A nanobody against a DUF1033 family protein

The surface our nanobody covers on its target, a DUF1033 family protein, is built largely from a loop rich in aromatic and acidic side chains, with neighboring strands and a bit of helix alongside. Every structure and binding outcome we discuss is a computer prediction, and none has been measured.

Here is the target: MYRVVTMYGTDEPWWFFDGWKEDIVSVDEFDDFYKALKYYKKEWFEMAENYKEFTSKSGLQTAFWKNGDEEWCEDCVGYLQRYHSIALLEDWHAIPLEKKRSGYSKKSGELPERFCSMKTEN

Here is the starting nanobody: EVQLVESGGGLVQPGGSLTLSCAASGFTTSPGPMAWYRQAPGKKRELVAGVSIKRVTLYMDSVKGRFTISRDNAKNSVYLQMNSLRAEDTAVYYCAAYVASSDTEEYWGQGTLVTVSS

The two are predicted to dock like this:
């Protein structure tokens, strides 16, 4: 089972801290990885039209944000950045290494992606 | 300038305990997640434990119940209490701190060596 989840919260989508599912806004399920990937890309580009700042990982996880979209944290005595996030999951977990896509690794403000067929995710 | 400095590593017998400390300086605001990673010779670096700014934690399975991560947000410091140490815990331990930005998103210390040997 593949899931494309959207999240909104103060943690990026790749941490999976205890209780991380409380940040989930939507879940879309697919029996086929490539259908999930197509849906992930569609949602990604829609988010990118609304949010200029992002970090996208080869593990098919992206955090989007706007500077100043913050939440007051009493325990921290300070404001925390909020993230609108998208993740493609296999059985509620990060996808395995063989499904990672190095071409999806990028950050906002980087130069256009260069071809690097031998680049590995890290 | 941001700096992360690990301390507390050393040689310990199996079953022993160590406390690792990481002091962060140069941050204008508290970083988001902080974490401990380790790298044994010939192996890939692996996440050991992480803690969010709200002090919610995560642990790799092999250390759960033996290691405890904690943080002091006022000092931008993170700690790893390691109990019931085993030979397979031998590694260089790295402190990491994460800040969302367009330039640098992660900061790393130089590492502290932990050796578990009888």
């Amino acid at each position: 089972m593949y899931r494309v989840v959207t999240m909104y919260g103060t943690d990026e989508p790749w941490w999976f801290f205890d209780g991380w599912k409380e940040d989930i806004v939507s879940v879309d399920e697919f029996d086929d990885f490539y259908k999930a990937l197509k849906y992930y890309k569609k949602e990604w580009f829609e988010m990118a039209e609304n949010y200029k700042e992002f970090t996208s990982k080869s593990g098919l996880q992206t955090a989007f944000w706007k500077n100043g979209d913050e939440e007051w944290c009493e325990d921290c005595v300070g404001y925390l950045q909020r993230y609108h996030s998208i993740a493609l999951l296999e059985d509620w977990h990060a996808i395995p290494l063989e499904k990672k896509r190095s071409g999806y690794s990028k950050k906002s403000g980087e130069l256009p992606e260069r071809f690097c067929s031998m680049k590995t995710e890290n | 300038e941001v700096q992360l400095v690990e301390s507390g590593g050393g040689l310990v017998q199996p079953g022993g305990s160590l406390t690792l400390s990481c002091a962060a300086s140069g941050f204008t605001t508290s970083p988001g997640p902080m974490a401990w990673y380790r790298q044994a010779p010939g192996k890939k670096r692996e996440l050991v434990a992480g803690v969010s700014i709200k002090r919610v934690t995560l642990y790799m399975d092999s250390v759960k119940g033996r290691f405890t991560i904690s943080r002091d947000n006022a000092k931008n410091s993170v700690y790893l209490q390691m109990n019931s140490l085993r030979a397979e815990d031998t590694a260089v331990y790295y402190c990491a701190a994460y800040v969302a930005s367009s330039d640098t998103e992660e900061y790393w210390g130089q590492g502290t060596l932990v050796t578990v040997s009888s």

Numbering runs sequentially along each chain, with no antibody scheme. At the start, the binder's Pro33 in CDR1 and Leu58 in CDR2 rest against the target's Trp15 and Phe17, while Tyr98 in CDR3 meets Trp15. The binder's Thr57 forms a backbone-to-backbone hydrogen bond with target Asp18. Each round makes substitutions in the best design so far, which we call the baseline.

Would we regret ordering Arg55His/Ala100Phe? No, predicted binding improves. In CDR2, Arg55 only grazes target Asp75, whereas His55 hydrogen-bonds to it. In CDR3, Ala100 hardly reaches target Tyr83, whereas Phe100 lies against target Glu12. A better-placed polar group and a larger contact surface could each help, but they arrive together, so we cannot divide the credit. Both enter the baseline.

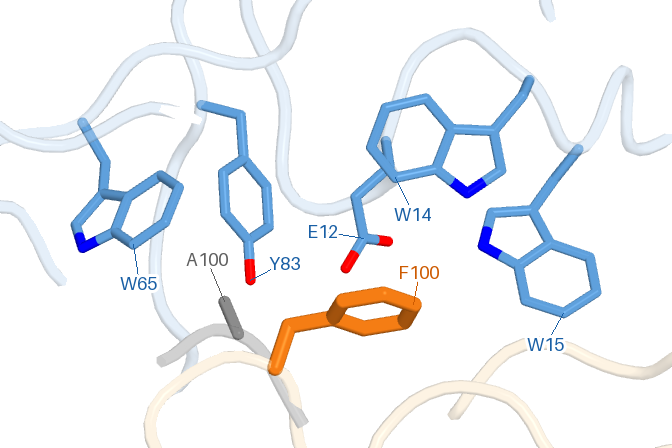
Ala100Phe, with the old side chain in gray, the new in orange, and target residues including Glu12 and Tyr83 in blue. Throughout, dashed lines are the polar contacts of just the one model drawn; a bond that most other predictions lack is treated as absent in the text.

Should Gly50Glu go forward into affinity maturation? No, it is predicted to undermine binding. Gly50 in CDR2 scarcely meets target Phe17. Glutamate does reach that ring, but the binder shifts its pose. A likely reason for the loss is that a carboxylate gives up water and gets little back from a nonpolar neighbor.

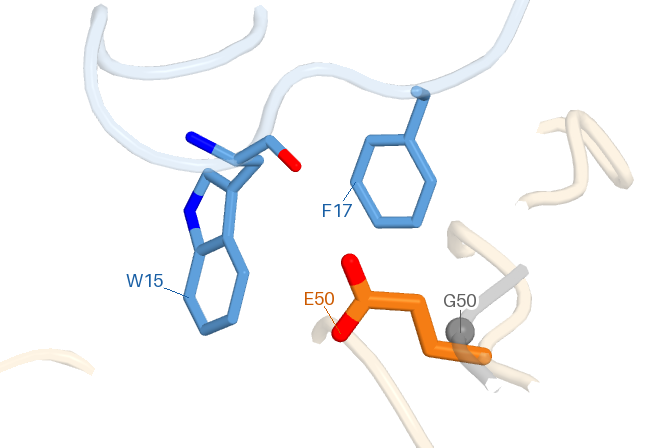
Gly50Glu beside target Trp15 and Phe17.

Does Ser52Phe/Tyr98Val strengthen the binder's hold on the target? No, computed binding gets far weaker. In the baseline, Ser52 in CDR2 sits against target Phe17 and Tyr98 against target Trp15. The variant cannot be placed reliably, so its contacts are unknown. Phenylalanine may crowd a space suited to serine, valine may forfeit an aromatic contact, or both may happen.

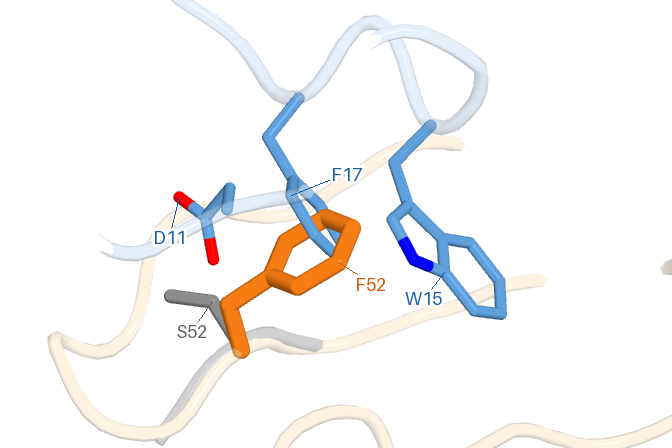
Ser52Phe laid onto the earlier design's pose, with target Asp11, Trp15 and Phe17.

Does Pro33Leu compromise recognition of the target? Yes, predicted recognition suffers severely. Pro33 nestles against target Trp15 and Phe17, and with leucine there no trustworthy pose emerges. As a lone substitution, this ties the loss to one position. Proline offers a compact nonpolar ring and restrains the backbone, and the longer, more mobile leucine probably cannot reproduce that fit in CDR1.

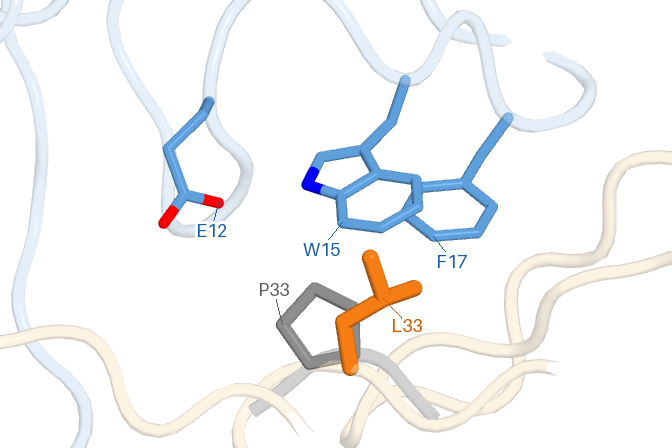
Pro33Leu laid onto the earlier design's pose, with target Glu12, Trp15 and Phe17.

Is His55Phe an order we would regret? Probably, since modelled binding gets worse. The binder's Phe55 still lies against target Asp75, but the hydrogen bond that histidine makes is gone. Both side chains are flat rings, yet only histidine has a nitrogen to donate a hydrogen bond, which suggests that polarity matters beside this carboxylate. Histidine stays.

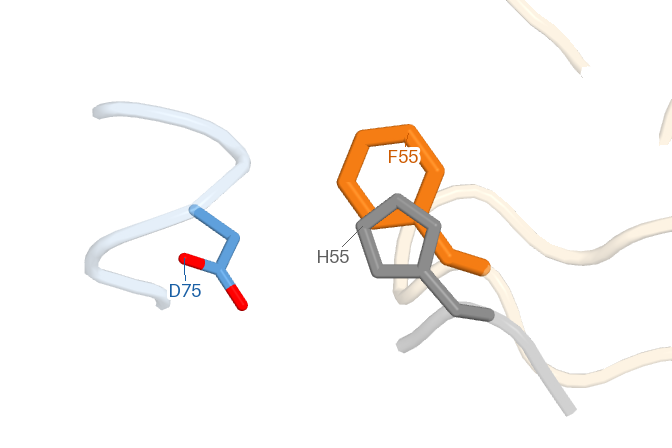
His55Phe next to target Asp75.

Does His55Tyr/Tyr98Val deserve a place in affinity maturation? No, it is expected to damage binding badly. The substitutions replace the binder's partners for target Asp75 and Trp15, and the resulting complex is too uncertain to inspect. Tyr98Val now appears in two large losses, which casts suspicion on removing that ring, although neither round tests it alone.

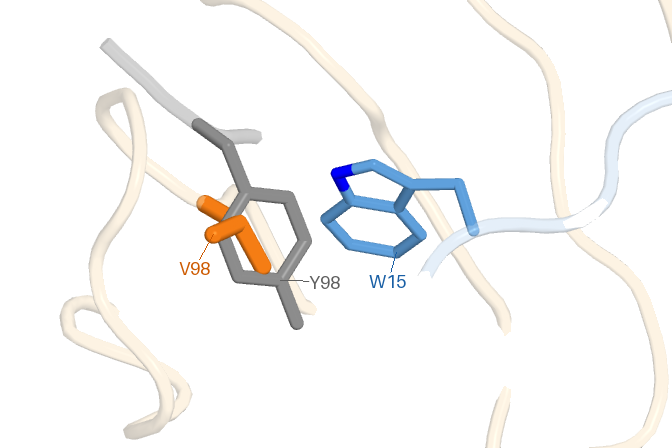
Tyr98Val next to target Trp15.

Does Pro33Glu/Tyr98His tighten binding? No, the prediction is for much weaker binding, with no dependable pose. Both original binder residues touch target Trp15, and Pro33 also touches Phe17. Glutamate brings a charge to this aromatic patch, while histidine offers a smaller, more polar ring than tyrosine. Either could spoil the fit.

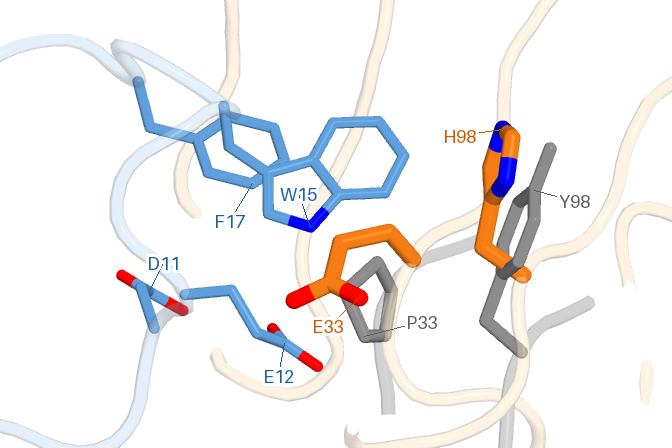
Pro33Glu/Tyr98His among target Asp11, Glu12, Trp15 and Phe17.

Is recognition harmed by Lys54Val/Val56Ile? Yes, in the model it is harmed greatly. In CDR2, Lys54 forms a salt bridge with target Glu71, hydrogen-bonds to Thr10 and lies along Thr10 and Leu80, while Val56 contacts target Phe17 and Asp18. The variant has no convincing placement. Valine at 54 can supply neither polar interaction, which is a plausible cause, but extra bulk at 56 may contribute.

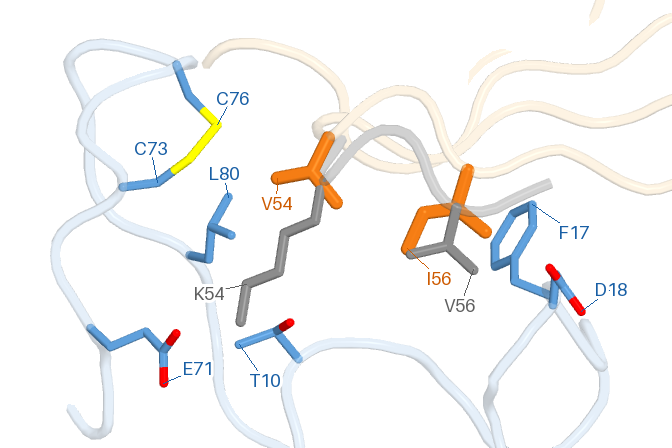
Lys54Val/Val56Ile with target residues including Thr10, Phe17, Asp18, Glu71 and Leu80.

Would we be sorry to have ordered Leu58Trp/Glu105Leu? Probably, because predicted binding falls steeply. In the baseline, Leu58 fits against target Trp15 and Phe17, and Glu105 in CDR3 forms a salt bridge with target Lys107. How the variant would sit is unresolved. Tryptophan may be too large for position 58, and leucine at 105 has no charge to offer the lysine.

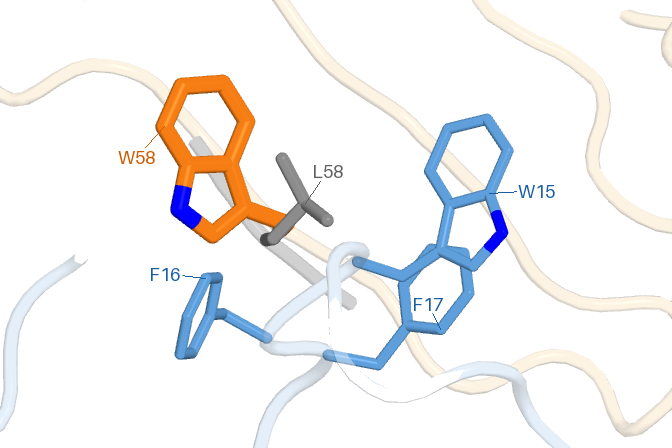
Leu58Trp beside target Trp15, Phe16 and Phe17.

Should we take Val56Ser into affinity maturation? Yes, it is predicted to boost binding. The binder's Val56 contacts target Phe17 and Asp18, while serine keeps only Phe17, so the contacts alone do not explain the gain. Perhaps a small polar side chain is more comfortable than a branched, greasy one near the acidic Asp18. Ser56 joins the baseline.

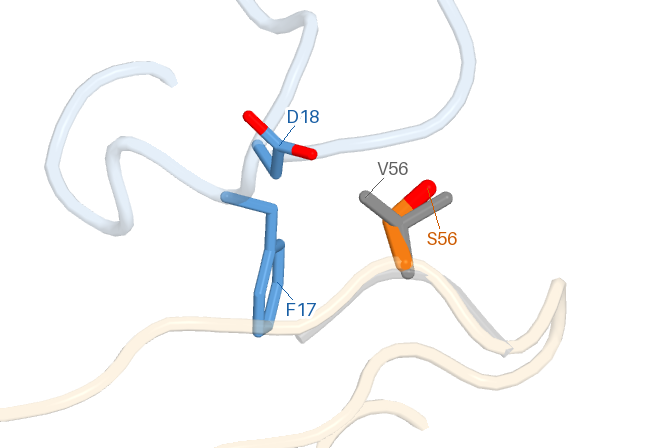
Val56Ser beside target Phe17 and Asp18.

Does Phe100Tyr make binding stronger? No, computed binding stays about the same. In the current baseline, Phe100 leans on target Trp65 and Tyr83, whereas tyrosine leans on target Leu80. The ring seems to trade one nonpolar contact for another, with no evident benefit from its hydroxyl. We keep phenylalanine.

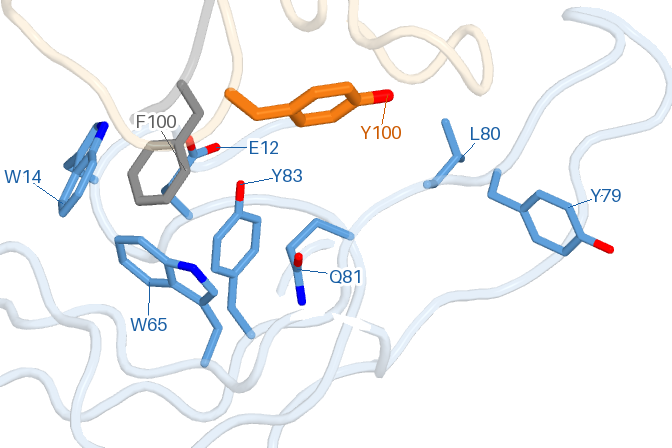
Phe100Tyr among target residues including Trp65, Leu80 and Tyr83.

Does Val51Met/Leu58Lys impair recognition? Yes, modelled recognition is far poorer. At binder position 51 in CDR2, valine and methionine alike only skim target Phe17. Lys58 keeps leucine's contact with Phe17 but swaps the close fit against target Trp15 for a hydrogen bond to its backbone. That bond may not repay the cost of putting a charge beside aromatic rings, though methionine could also disturb the binder itself.

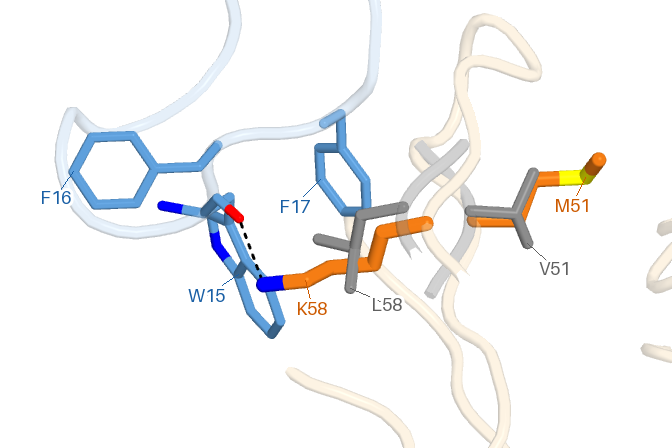
Val51Met/Leu58Lys with target Trp15, Phe16 and Phe17.

Would ordering Ser101Gly/Ser102Tyr be cause for regret? Not really, as predicted binding is essentially unchanged. These CDR3 serines just brush target Trp65 and Lys107, respectively. Gly101 stays at the fringe of target Thr55 and Trp65, and Tyr102 settles against target Glu53. The added contact brings the pair no net advantage, so the baseline keeps its serines.

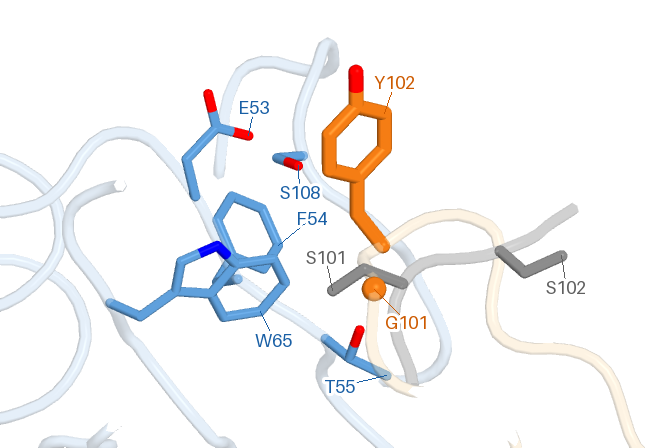
Ser101Gly/Ser102Tyr, with the old binder laid onto the new pose, near target Glu53, Thr55 and Trp65.

Does Pro33Asn/Phe100Val belong in affinity maturation? No, it is expected to weaken binding. The binder's Asn33 retains proline's contacts with target Trp15 and Phe17 and adds a hydrogen bond to Asp11. Val100, however, loses target Trp65 and hardly reaches Tyr83, and the pose moves. The new bond apparently cannot make up for losing the aromatic ring, proline's rigidity, or both.

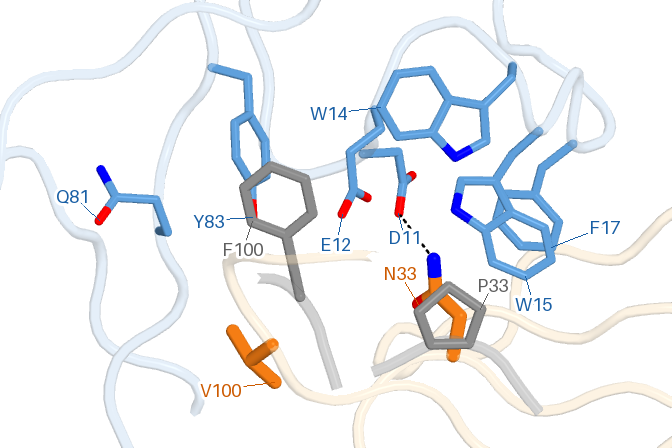
Pro33Asn/Phe100Val with target residues including Asp11, Trp15, Phe17 and Tyr83.

Does Gly50Met/Ser56Asn strengthen binding to the target? Yes, the prediction is for stronger binding. Where glycine offers almost nothing, the binder's Met50 lies against target Trp15 and Phe17, and Asn56 keeps serine's contact with Phe17. A flexible nonpolar chain plausibly fills spare room by the rings, though neither substitution is tested alone.

The surroundings adjust too. In CDR3, Ser102 gains a backbone hydrogen bond with target Thr55, Asp103 meets target Lys107, and Thr104 meets target Trp15. In CDR2, Lys54 draws away from target Thr10 and Leu58 from target Trp15. Both substitutions pass into the baseline.

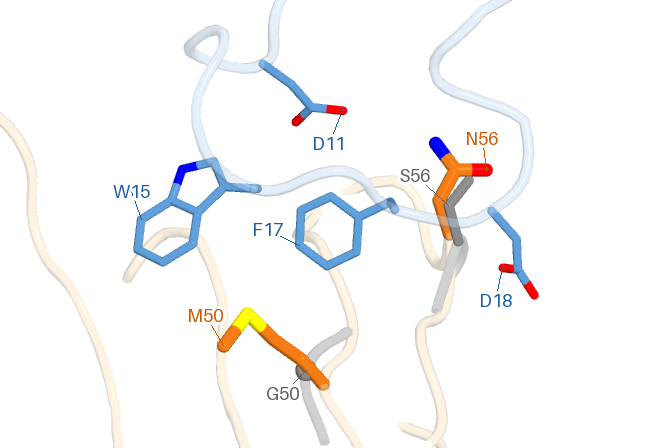
Gly50Met/Ser56Asn with target Asp11, Trp15, Phe17 and Asp18.

Does Ile53Leu/Lys54Arg compromise recognition? Yes, computed recognition declines. In CDR2, Ile53 touches target Cys76 and Leu80, but leucine keeps only Cys76. Arg54 preserves lysine's salt bridge to target Glu71 and its contact with Leu80, and the binder's His55 and Asn73 even gain contacts with target Asp75. Since charge and nonpolar character are conserved, side-chain shape at one or both positions is the likelier cause.

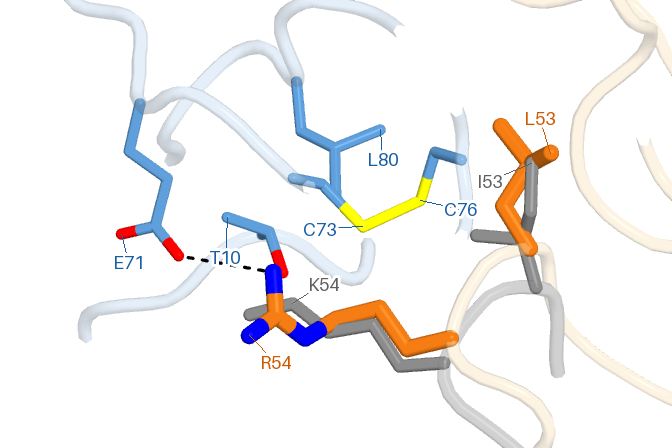
Ile53Leu/Lys54Arg with target residues including Glu71, Cys76 and Leu80.

Is Met50Tyr something we would regret ordering? Probably, for predicted binding gets much worse. Tyrosine touches target Trp15 and Phe17, as methionine does, but the binder changes position. Its Lys54 regains target Thr10, hydrogen bond included, while Leu58 loses target Phe17 and Phe100 loses target Trp14 and Thr55. The rigid ring seems to push the interface out of register where methionine can bend to fit.

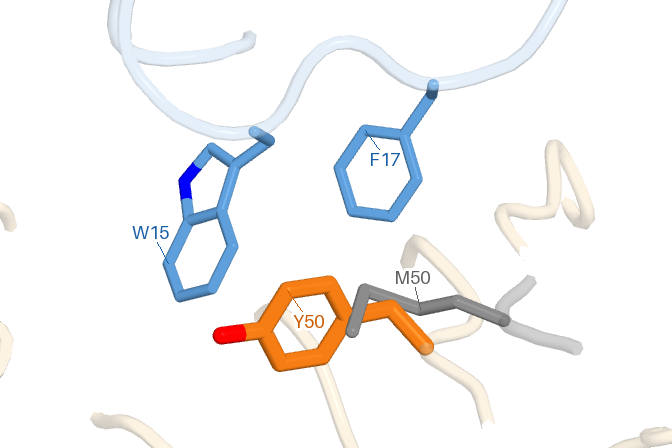
Met50Tyr against target Trp15 and Phe17.

The best design overall therefore carries Gly50Met/Arg55His/Val56Asn/Ala100Phe, and it is predicted to bind far better than the start.

Here is its sequence: EVQLVESGGGLVQPGGSLTLSCAASGFTTSPGPMAWYRQAPGKKRELVAMVSIKHNTLYMDSVKGRFTISRDNAKNSVYLQMNSLRAEDTAVYYCAAYVFSSDTEEYWGQGTLVTVSS

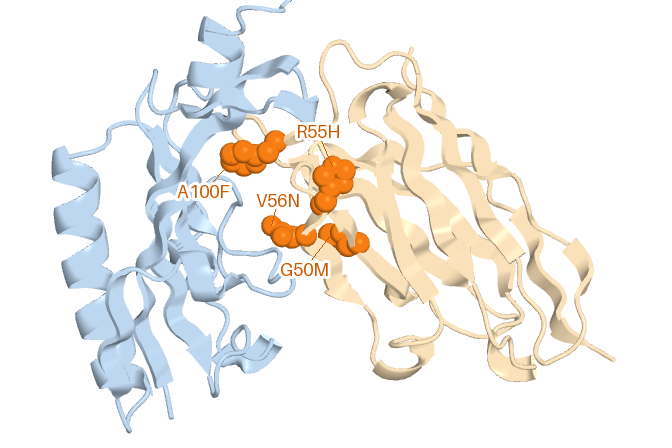
The whole final complex, with the target in pale blue, the binder in pale orange and the side chains that differ from the start as orange spheres.

So what does this target want from a binder? The predictions favor a snug, uncharged surface around its Trp15 and Phe17, supplied by the binder's Pro33, Met50, Ser52, Leu58 and Tyr98. Beside that patch they favor a modest polar residue at binder position 56, next to the backbone bond from Thr57 to target Asp18. Along CDR2 they favor Ile53 against target Cys76 and Leu80, Lys54 paired with target Glu71, and His55 hydrogen-bonded to target Asp75, which framework Asn73 also engages. In CDR3 they favor an aromatic ring at 100, where phenylalanine reaches target Glu12, Trp14, Thr55, Trp65 and Tyr83, and the best design pairs Asp103 with target Lys107.

The clearest things to avoid in the binder, judging by single substitutions, are leucine at 33, glutamate or tyrosine at 50, and phenylalanine at 55. Paired substitutions warn less directly against bulk at 52, bulk or charge at 58, reshaping 53 and 54, and shrinking the side chains at 98 and 100. Throughout, the predictions favor side chains that suit both the space and the polarity of their patch over those that merely add a contact.